The starting design is a minibinder of 71 residues directed at the energy transducer TonB from the Acinetobacter calcoaceticus/baumannii complex. It lays one strand alongside a strand of the target and rests a helix against the same stretch.

Target: MGLKTKSILYNGKEYNYIDKGGISITPWLQLPTIKYDHTLLGNKSSSLIALILIDTEGKVEKVEIVKSYGFTEIDNATIEQIVNNAKSKVWTIKGKPIRFATYQKFVFYPF

Starting design: MEIDIEKFAKKLKELLERRGYIVHSIQAIRHSPNRPTFVIPIQDDDDDDDEVLEEIEEIMDQLYLEMLEEQ

The predicted pose of the binder on its target:
Amino acid sequence: MGLKTKSILYNGKEYNYIDKGGISITPWLQLPTIKYDHTLLGNKSSSLIALILIDTEGKVEKVEIVKSYGFTEIDNATIEQIVNNAKSKVWTIKGKPIRFATYQKFVFYPF
Amino acid sequence: MEIDIEKFAKKLKELLERRGYIVHSIQAIRHSPNRPTFVIPIQDDDDDDDEVLEEIEEIMDQLYLEMLEEQ
Repeated sequence: MGLKTKSILYNGKEYNYIDKGGISITPWLQLPTIKYDHTLLGNKSSSLIALILIDTEGKVEKVEIVKSYGFTEIDNATIEQIVNNAKSKVWTIKGKPIRFATYQKFVFYPF
Repeated sequence: MEIDIEKFAKKLKELLERRGYIVHSIQAIRHSPNRPTFVIPIQDDDDDDDEVLEEIEEIMDQLYLEMLEEQ
């Protein structure tokens, strides 16, 4: 596909994708610890990629799993912790708070 | 493993940031006496997830050996 969408619509509200502009910082003020049953992974590393929709107050409105860890329990724990406990900086354009969408990768590495 | 997990996580974050990764935090979940699981919320431009995982493994292995030699 040669076209890029600038935003995604969710419940009638527009969420602007952000580039990794400001690569020197993350959008997060708070990210939760992702607790899960460690026996599910054994000694294998994996990752999850989530698409996260954030409102004008920095609150998470939606998490969509784009790449699964491979285990539903871990995916669900990630969604639940992010929705309940994550907080973003309020992102602005021309001084106005905006809704935005971002991708977040989590790498799980059993050491 | 009897290394300082908090010091390891701090150094790992610094090394990843030098490689151009954006890392919010490194979380250590200690679910056995000897082995943590590290959770690394990371932002990068790379679509090849296997290469990212391999690079992190190499950095972690080298850092572990260096910290053992300090003891």

Binder residues 36 to 42, in its second strand, pair with the target's K105 to F111 through backbone hydrogen bonds. The binder's second helix covers the target's V107, Y109 and F111, while its first strand and nearby loop reach the target's I23 to H38.

Every structure here is computed, and each outcome reflects a prediction about the interface, not a measured affinity. Each trial makes replacements in the binder and is compared with the reference, the best design up to that point.

## Trial 1: position 38

F38, in the pairing strand, bonds to the backbone of the target's Y109 and packs against its F111. What does F38R do?

The variant ranks far lower, and no reliable pose emerges. A charged, flexible arginine is probably a poor substitute for a nonpolar ring beside the target's phenylalanine.

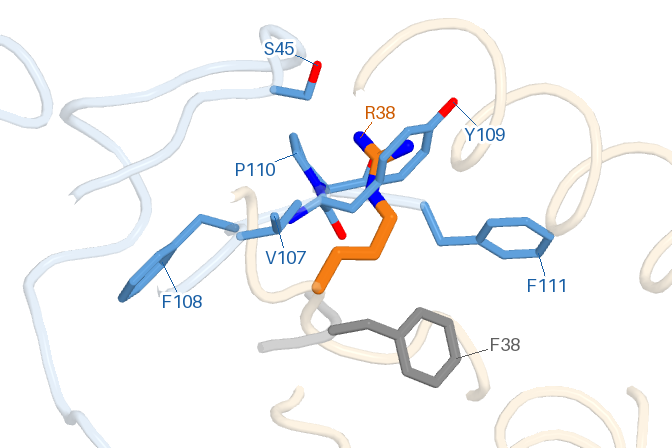
F38R overlaid on the reference pose, with the old side chain gray, the new one orange and target residues, including Y109 and F111, blue. Each close-up shows one of several predicted models, with close polar atoms joined by dashes; the description keeps to bonds found in a majority of the models.

## Trial 2: positions 39 and 60

Strand residue V39 touches the target's F108, and helix residue M60 lies against its Y109 and F111. How do V39G and M60E fare together?

They bring a large predicted loss and leave the binder's placement uncertain. Glycine removes a side chain and loosens a strand, while glutamate puts charge beside aromatic rings. Either could be responsible.

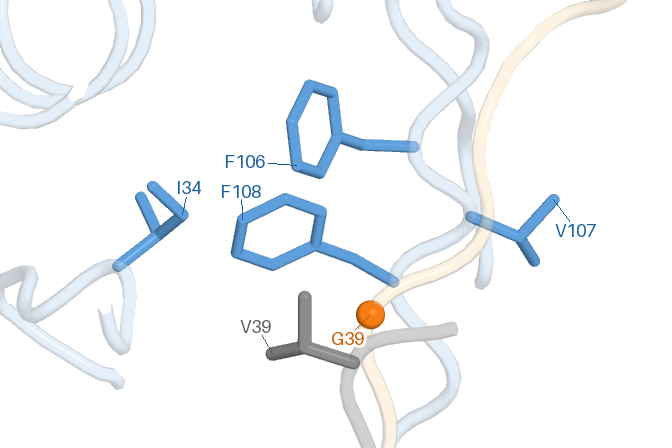
V39G overlaid on the reference pose, near the target's F106 and F108.

## Trial 3: position 39

What if V39, the contact for the target's F108, undergoes the single replacement V39L?

This ranks lower, with no dependable pose. Leucine is still nonpolar, but valine's compact, beta-branched shape may suit this strand better.

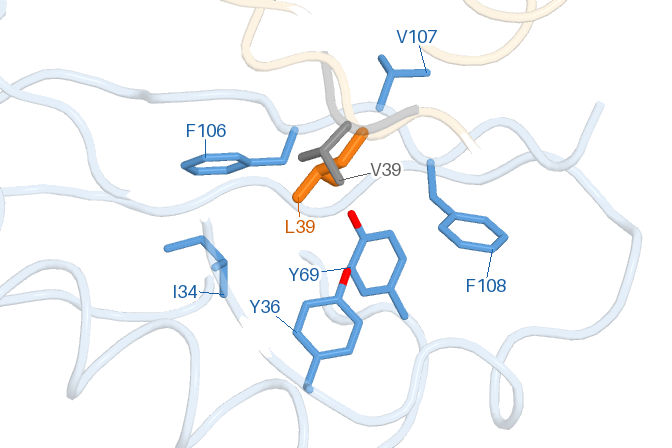
V39L near the target's I34, Y36, F106 and F108.

## Trial 4: position 42

I42 ends the pairing strand, making backbone bonds to the target's Q104 and K105 and packing against that lysine. What follows from I42E?

A large predicted loss follows, and the pose is unresolved. Although a positive charge is nearby, glutamate probably cannot supply isoleucine's nonpolar packing.

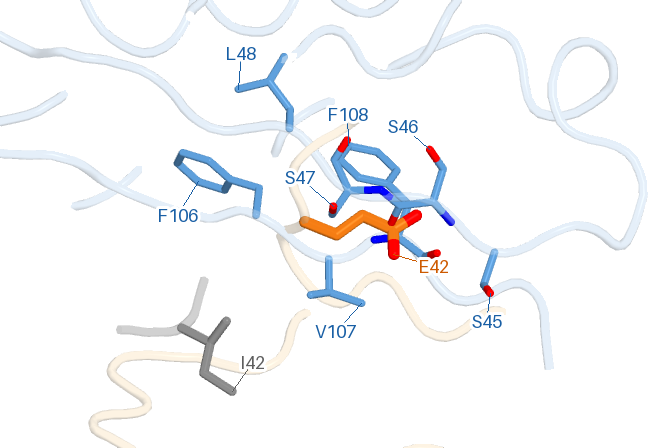
I42E overlaid on the reference pose, near the target's S47, F106 and V107.

## Trial 5: position 42

How does I42W, which sets a large ring system in place of the isoleucine beside the target's K105, compare?

It ranks far lower and yields no trustworthy pose. Hydrophobicity alone seems insufficient, so shape probably matters too.

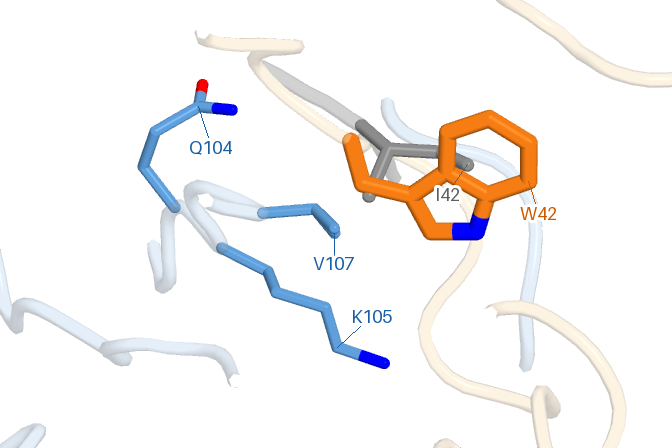
I42W beside the target's Q104, K105 and V107.

## Trial 6: position 42

What does I42S, a small polar replacement at the same contact with the target's K105, do?

The predicted loss is again large, with no settled placement. Together, the three variants suggest that a medium-sized, branched, nonpolar side chain steadies this end of the strand.

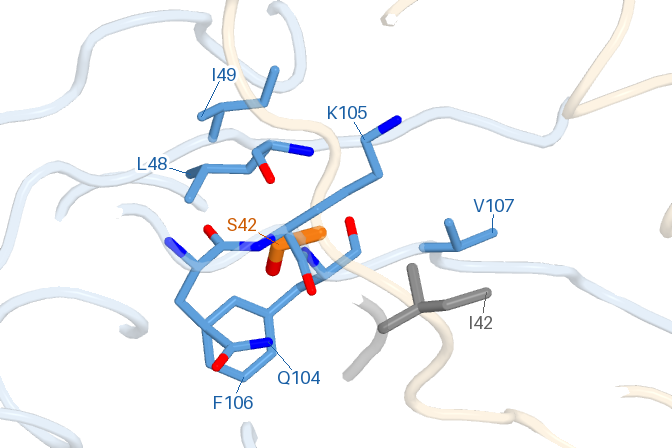
I42S overlaid on the reference pose, near the target's Q104, K105 and V107.

## Trial 7: positions 24 and 25

Loop residue H24 rests on the target's W28 and L31, while S25 has no consistent target contact. What comes of H24N with S25Q?

The pair ranks far higher and becomes the reference. N24 hydrogen-bonds to the target's T26 and packs against T26 and L31, while Q25 stays free. Elsewhere, V39 gains the target's F106, and Q43 bonds to the target's T102 and Y103 backbone. Asparagine's small amide may seat the loop better, though neither replacement is tested alone.

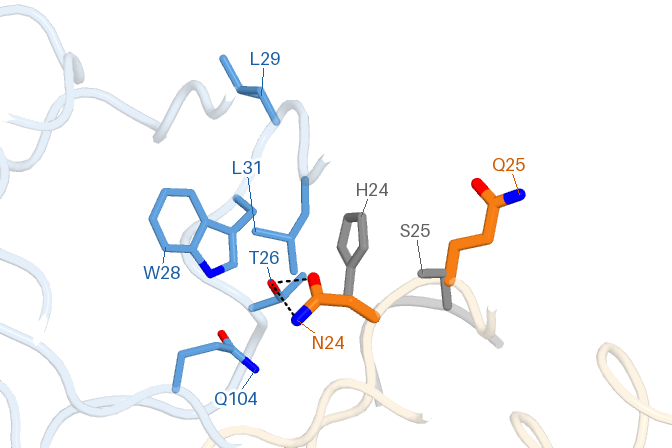
H24N and S25Q near the target's T26, W28 and L31.

## Trial 8: position 35

R35, at the start of the pairing strand, now hydrogen-bonds to the target's N43. What is the effect of R35L?

The ranking is about level, so the reference stays. Leucine only grazes the target's F111, suggesting that the arginine's bond is dispensable.

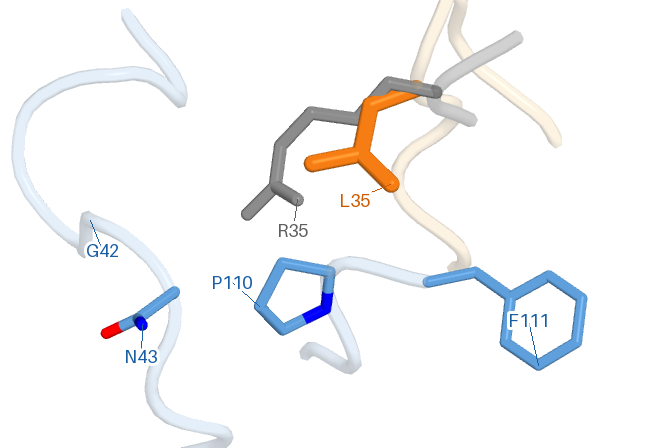
R35L near the target's N43, P110 and F111.

## Trial 9: position 45

D45, in the acidic loop after the strand, touches the target's K20. How does D45T fare?

There is little predicted change, and it is not kept. Threonine finds no lasting contact, and Q43 loses its bond to the target's Y103 backbone. Neither interaction appears essential.

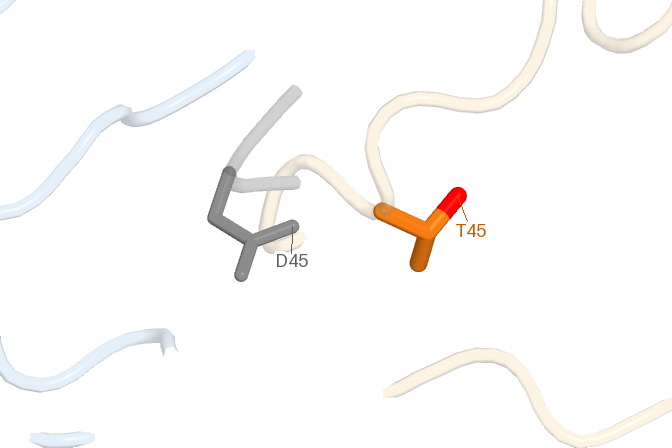
D45T with the old binder overlaid on the new pose and no target residue close enough to draw.

## Trial 10: position 49

D49, in the second helix, only brushes the target's K105 in this reference. What does D49Y bring?

It brings a predicted loss. Tyrosine scarcely reaches the target's I49, while binder T37 gains the target's F108 and V39 loses F106. Removing negative charge near the target's lysines may matter, but such faint contacts do not settle the cause.

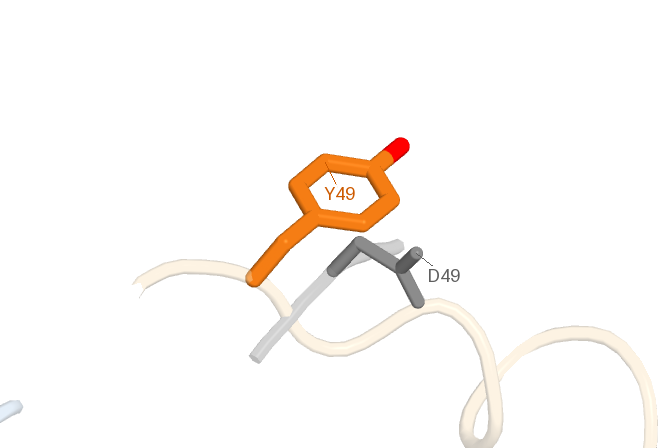
D49Y with the old binder overlaid on the new pose and no target residue within drawing range.

## Trial 11: positions 27 and 57

Q27, in the first strand, packs on the target's T33 and bonds to its I34 backbone, while helix residue E57 touches its Y109. How do Q27P and E57R compare with the reference?

Together they rank lower. Both new residues keep the packing, but the bond to the target's I34 disappears, as does binder D45's contact with K20. Proline cannot donate a hydrogen bond and fits strands poorly, though the charge reversal could also contribute.

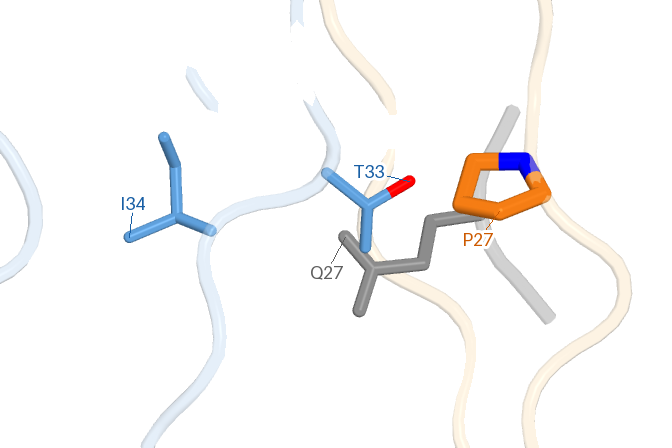
Q27P beside the target's T33 and I34.

## Trial 12: positions 38 and 39

F38 packs against the target's F111, and V39 now touches its F106 and F108. What happens with F38G and V39I?

The result is a large predicted loss. G38 retains the backbone bond to the target's Y109 but loses F111, and I39 touches the target's I34, Y36 and F106 without F108. The missing ring is a plausible cause, but the two effects cannot be separated.

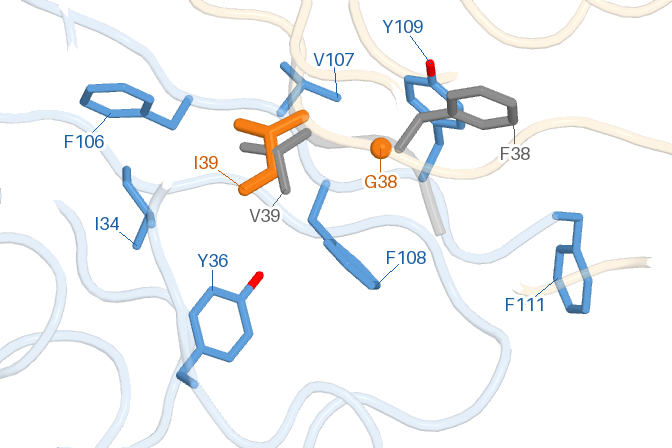
F38G and V39I near the target's I34, Y36, F106, F108 and F111.

## Trial 13: positions 24 and 48

N24 bonds to the target's T26 and packs on its L31, while loop residue D48 has no regular partner. What do N24K and D48W do?

The design ranks far lower and adopts a different pose. K24 hardly touches the target's S24, and W48 makes a backbone bond to its K67. Losing the asparagine's bond or adding bulk to the acidic loop could each explain the shift.

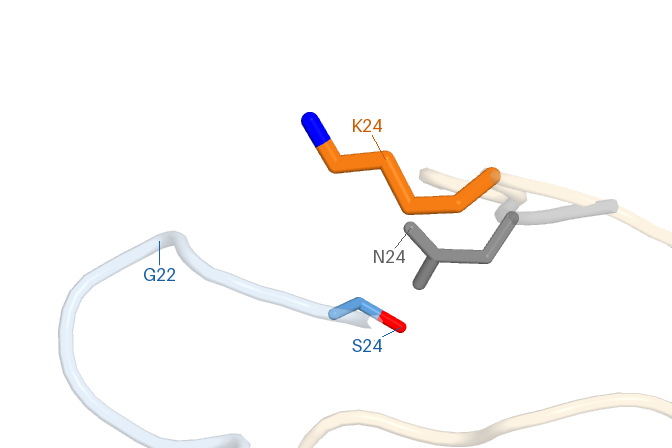
N24K near the target's G22 and S24, with the old binder overlaid on the new pose.

## Trial 14: position 38

F38H puts a different aromatic ring at the contact with the target's F111. How does it rank?

It ranks far lower, with no convincing pose. Histidine is smaller and more polar, so the site probably needs phenylalanine's broad nonpolar face.

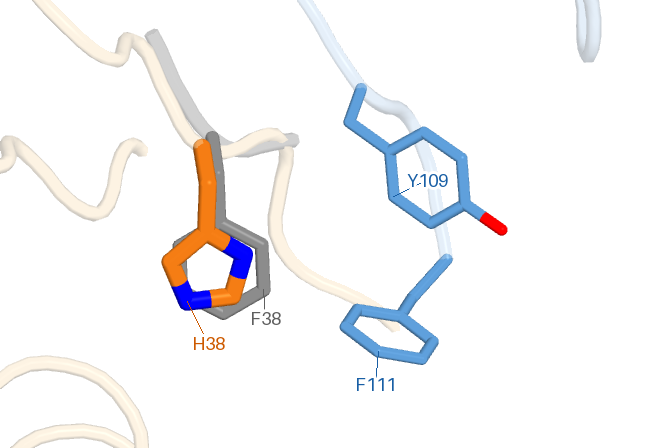
F38H beside the target's Y109 and F111.

## Trial 15: position 60

M60 lies on the helix face that covers the target's Y109 and F111. What results from M60L?

A predicted gain makes this the new reference. L60 holds both contacts, while binder I3 gains the target's F111 and L53 gains Y109. Binder D45 and E57 lose their packing. The less flexible leucine may settle the helix more snugly against the rings.

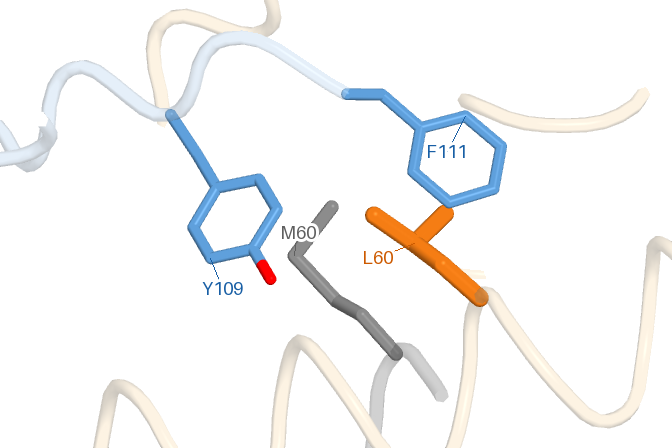
M60L against the target's Y109 and F111.

## Trial 16: position 38

With L60 in place, F38 still bonds to the target's Y109 and packs on its F111. What does F38P do?

The predicted loss is large. P38 keeps a backbone bond to the target's Y109 and packs there, but leaves F111, as do binder I3 and F8. New contacts from binder T37 and L53 do not compensate. As in the other variants here, the phenyl ring is probably missed, and proline may also strain the strand.

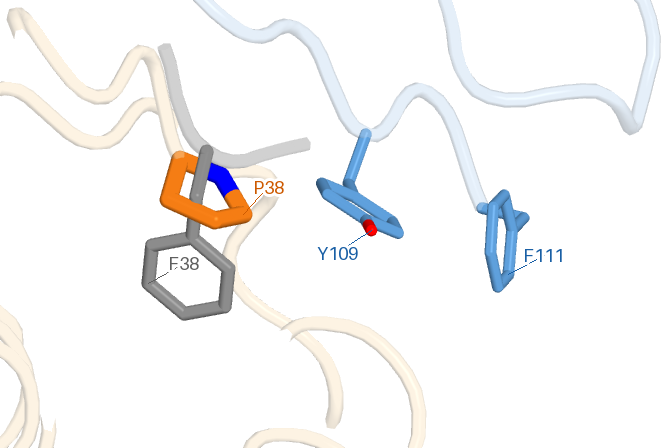
F38P beside the target's Y109 and F111.

## Trial 17: position 53

L53, in the second helix, now touches the target's Y109. How does L53F fare?

It ranks higher and is carried forward as the reference. F53 packs on the target's S45, S46 and V107. Binder Q43 gains a hydrogen bond to the target's Q104, and D44 a salt bridge to its K105. The larger ring likely fills the space between helix and target more fully.

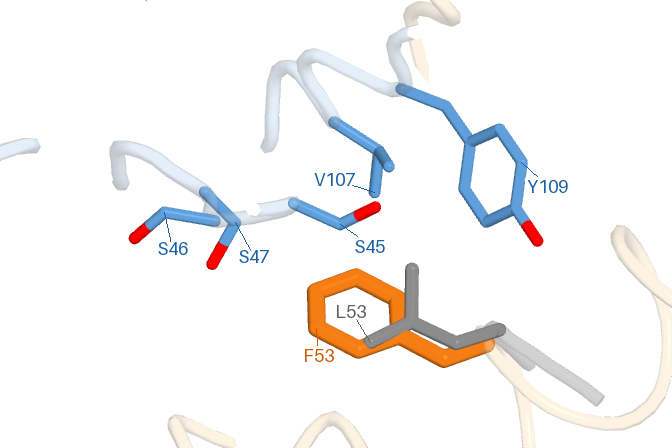
L53F near the target's S45, S46, V107 and Y109.

## Trial 18: position 34

N34, in the loop before the pairing strand, has no stable target contact. What is the effect of N34R?

The ranking barely moves, and the reference is retained. Arginine also finds no partner, as expected away from the interface, although binder Y64 loses contact with the target's F111.

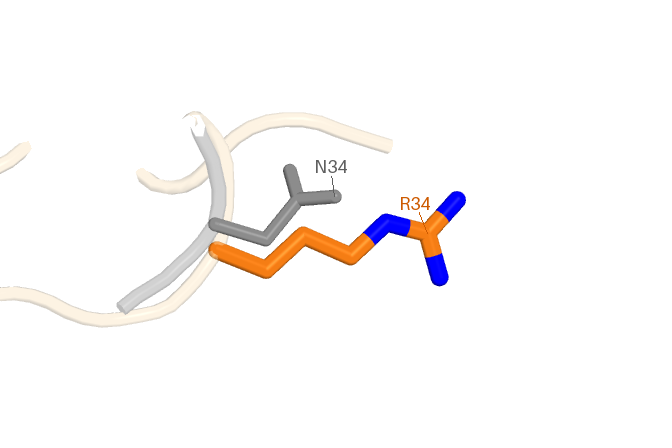
N34R, with no target residue near enough to draw.

## Trial 19: position 36

P36 bonds to the backbone of the target's F111 and packs against that residue. What does P36M do?

This is a predicted loss. M36 preserves both contacts, but binder I22 loses its packing on the target's T26, N24 its bond to T26, and Q43 its contact with the target's P27. Local contacts do not explain this, though proline's rigidity may help position the strand.

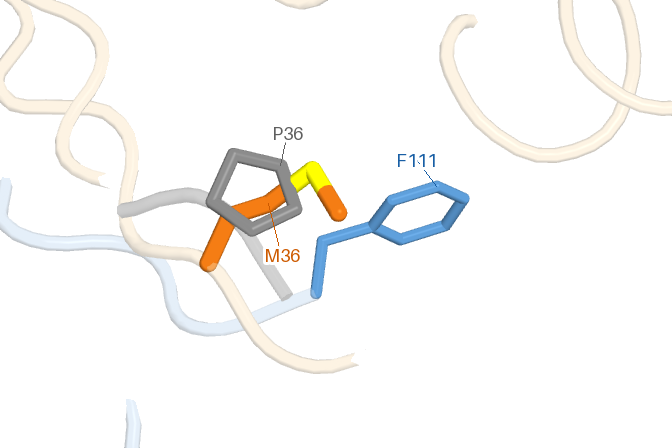
P36M beside the target's F111.

## What the predictions favor

The best design carries H24N, S25Q, L53F and M60L. It ranks far higher than the start and has a confidently predicted interface.

Final design: MEIDIEKFAKKLKELLERRGYIVNQIQAIRHSPNRPTFVIPIQDDDDDDDEVFEEIEEILDQLYLEMLEEQ

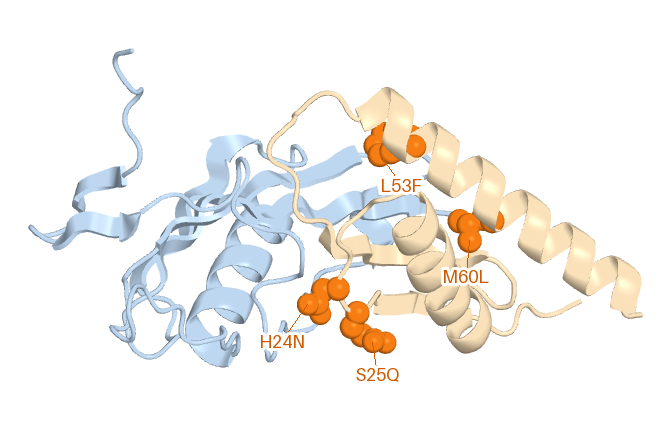
The final complex, with the target pale blue, the binder pale orange and the side chains that differ from the start as orange spheres.

The predictions favor a binder strand paired with the target's K105 to F111, with rigid proline at binder position 36, phenylalanine at 38, compact valine at 39 and branched isoleucine at 42. On the helix, they favor an aromatic ring at 53 over the target's S45, S46 and V107, and leucine at 60 against its Y109 and F111.

At the edges, they favor a small amide at binder position 24 bonding to the target's T26, with the caveat that it arrives together with Q25. Aspartate is preferred to tyrosine at 49, where in the final model it forms salt bridges with the target's K67 and K105. Binder positions 34, 35 and 45 tolerate the replacements tried.

The changes to avoid most are those that remove the nonpolar ring at 38 or put a charged, small polar or oversized side chain at 42. Even a modest change of shape at 39 is predicted to weaken the interface.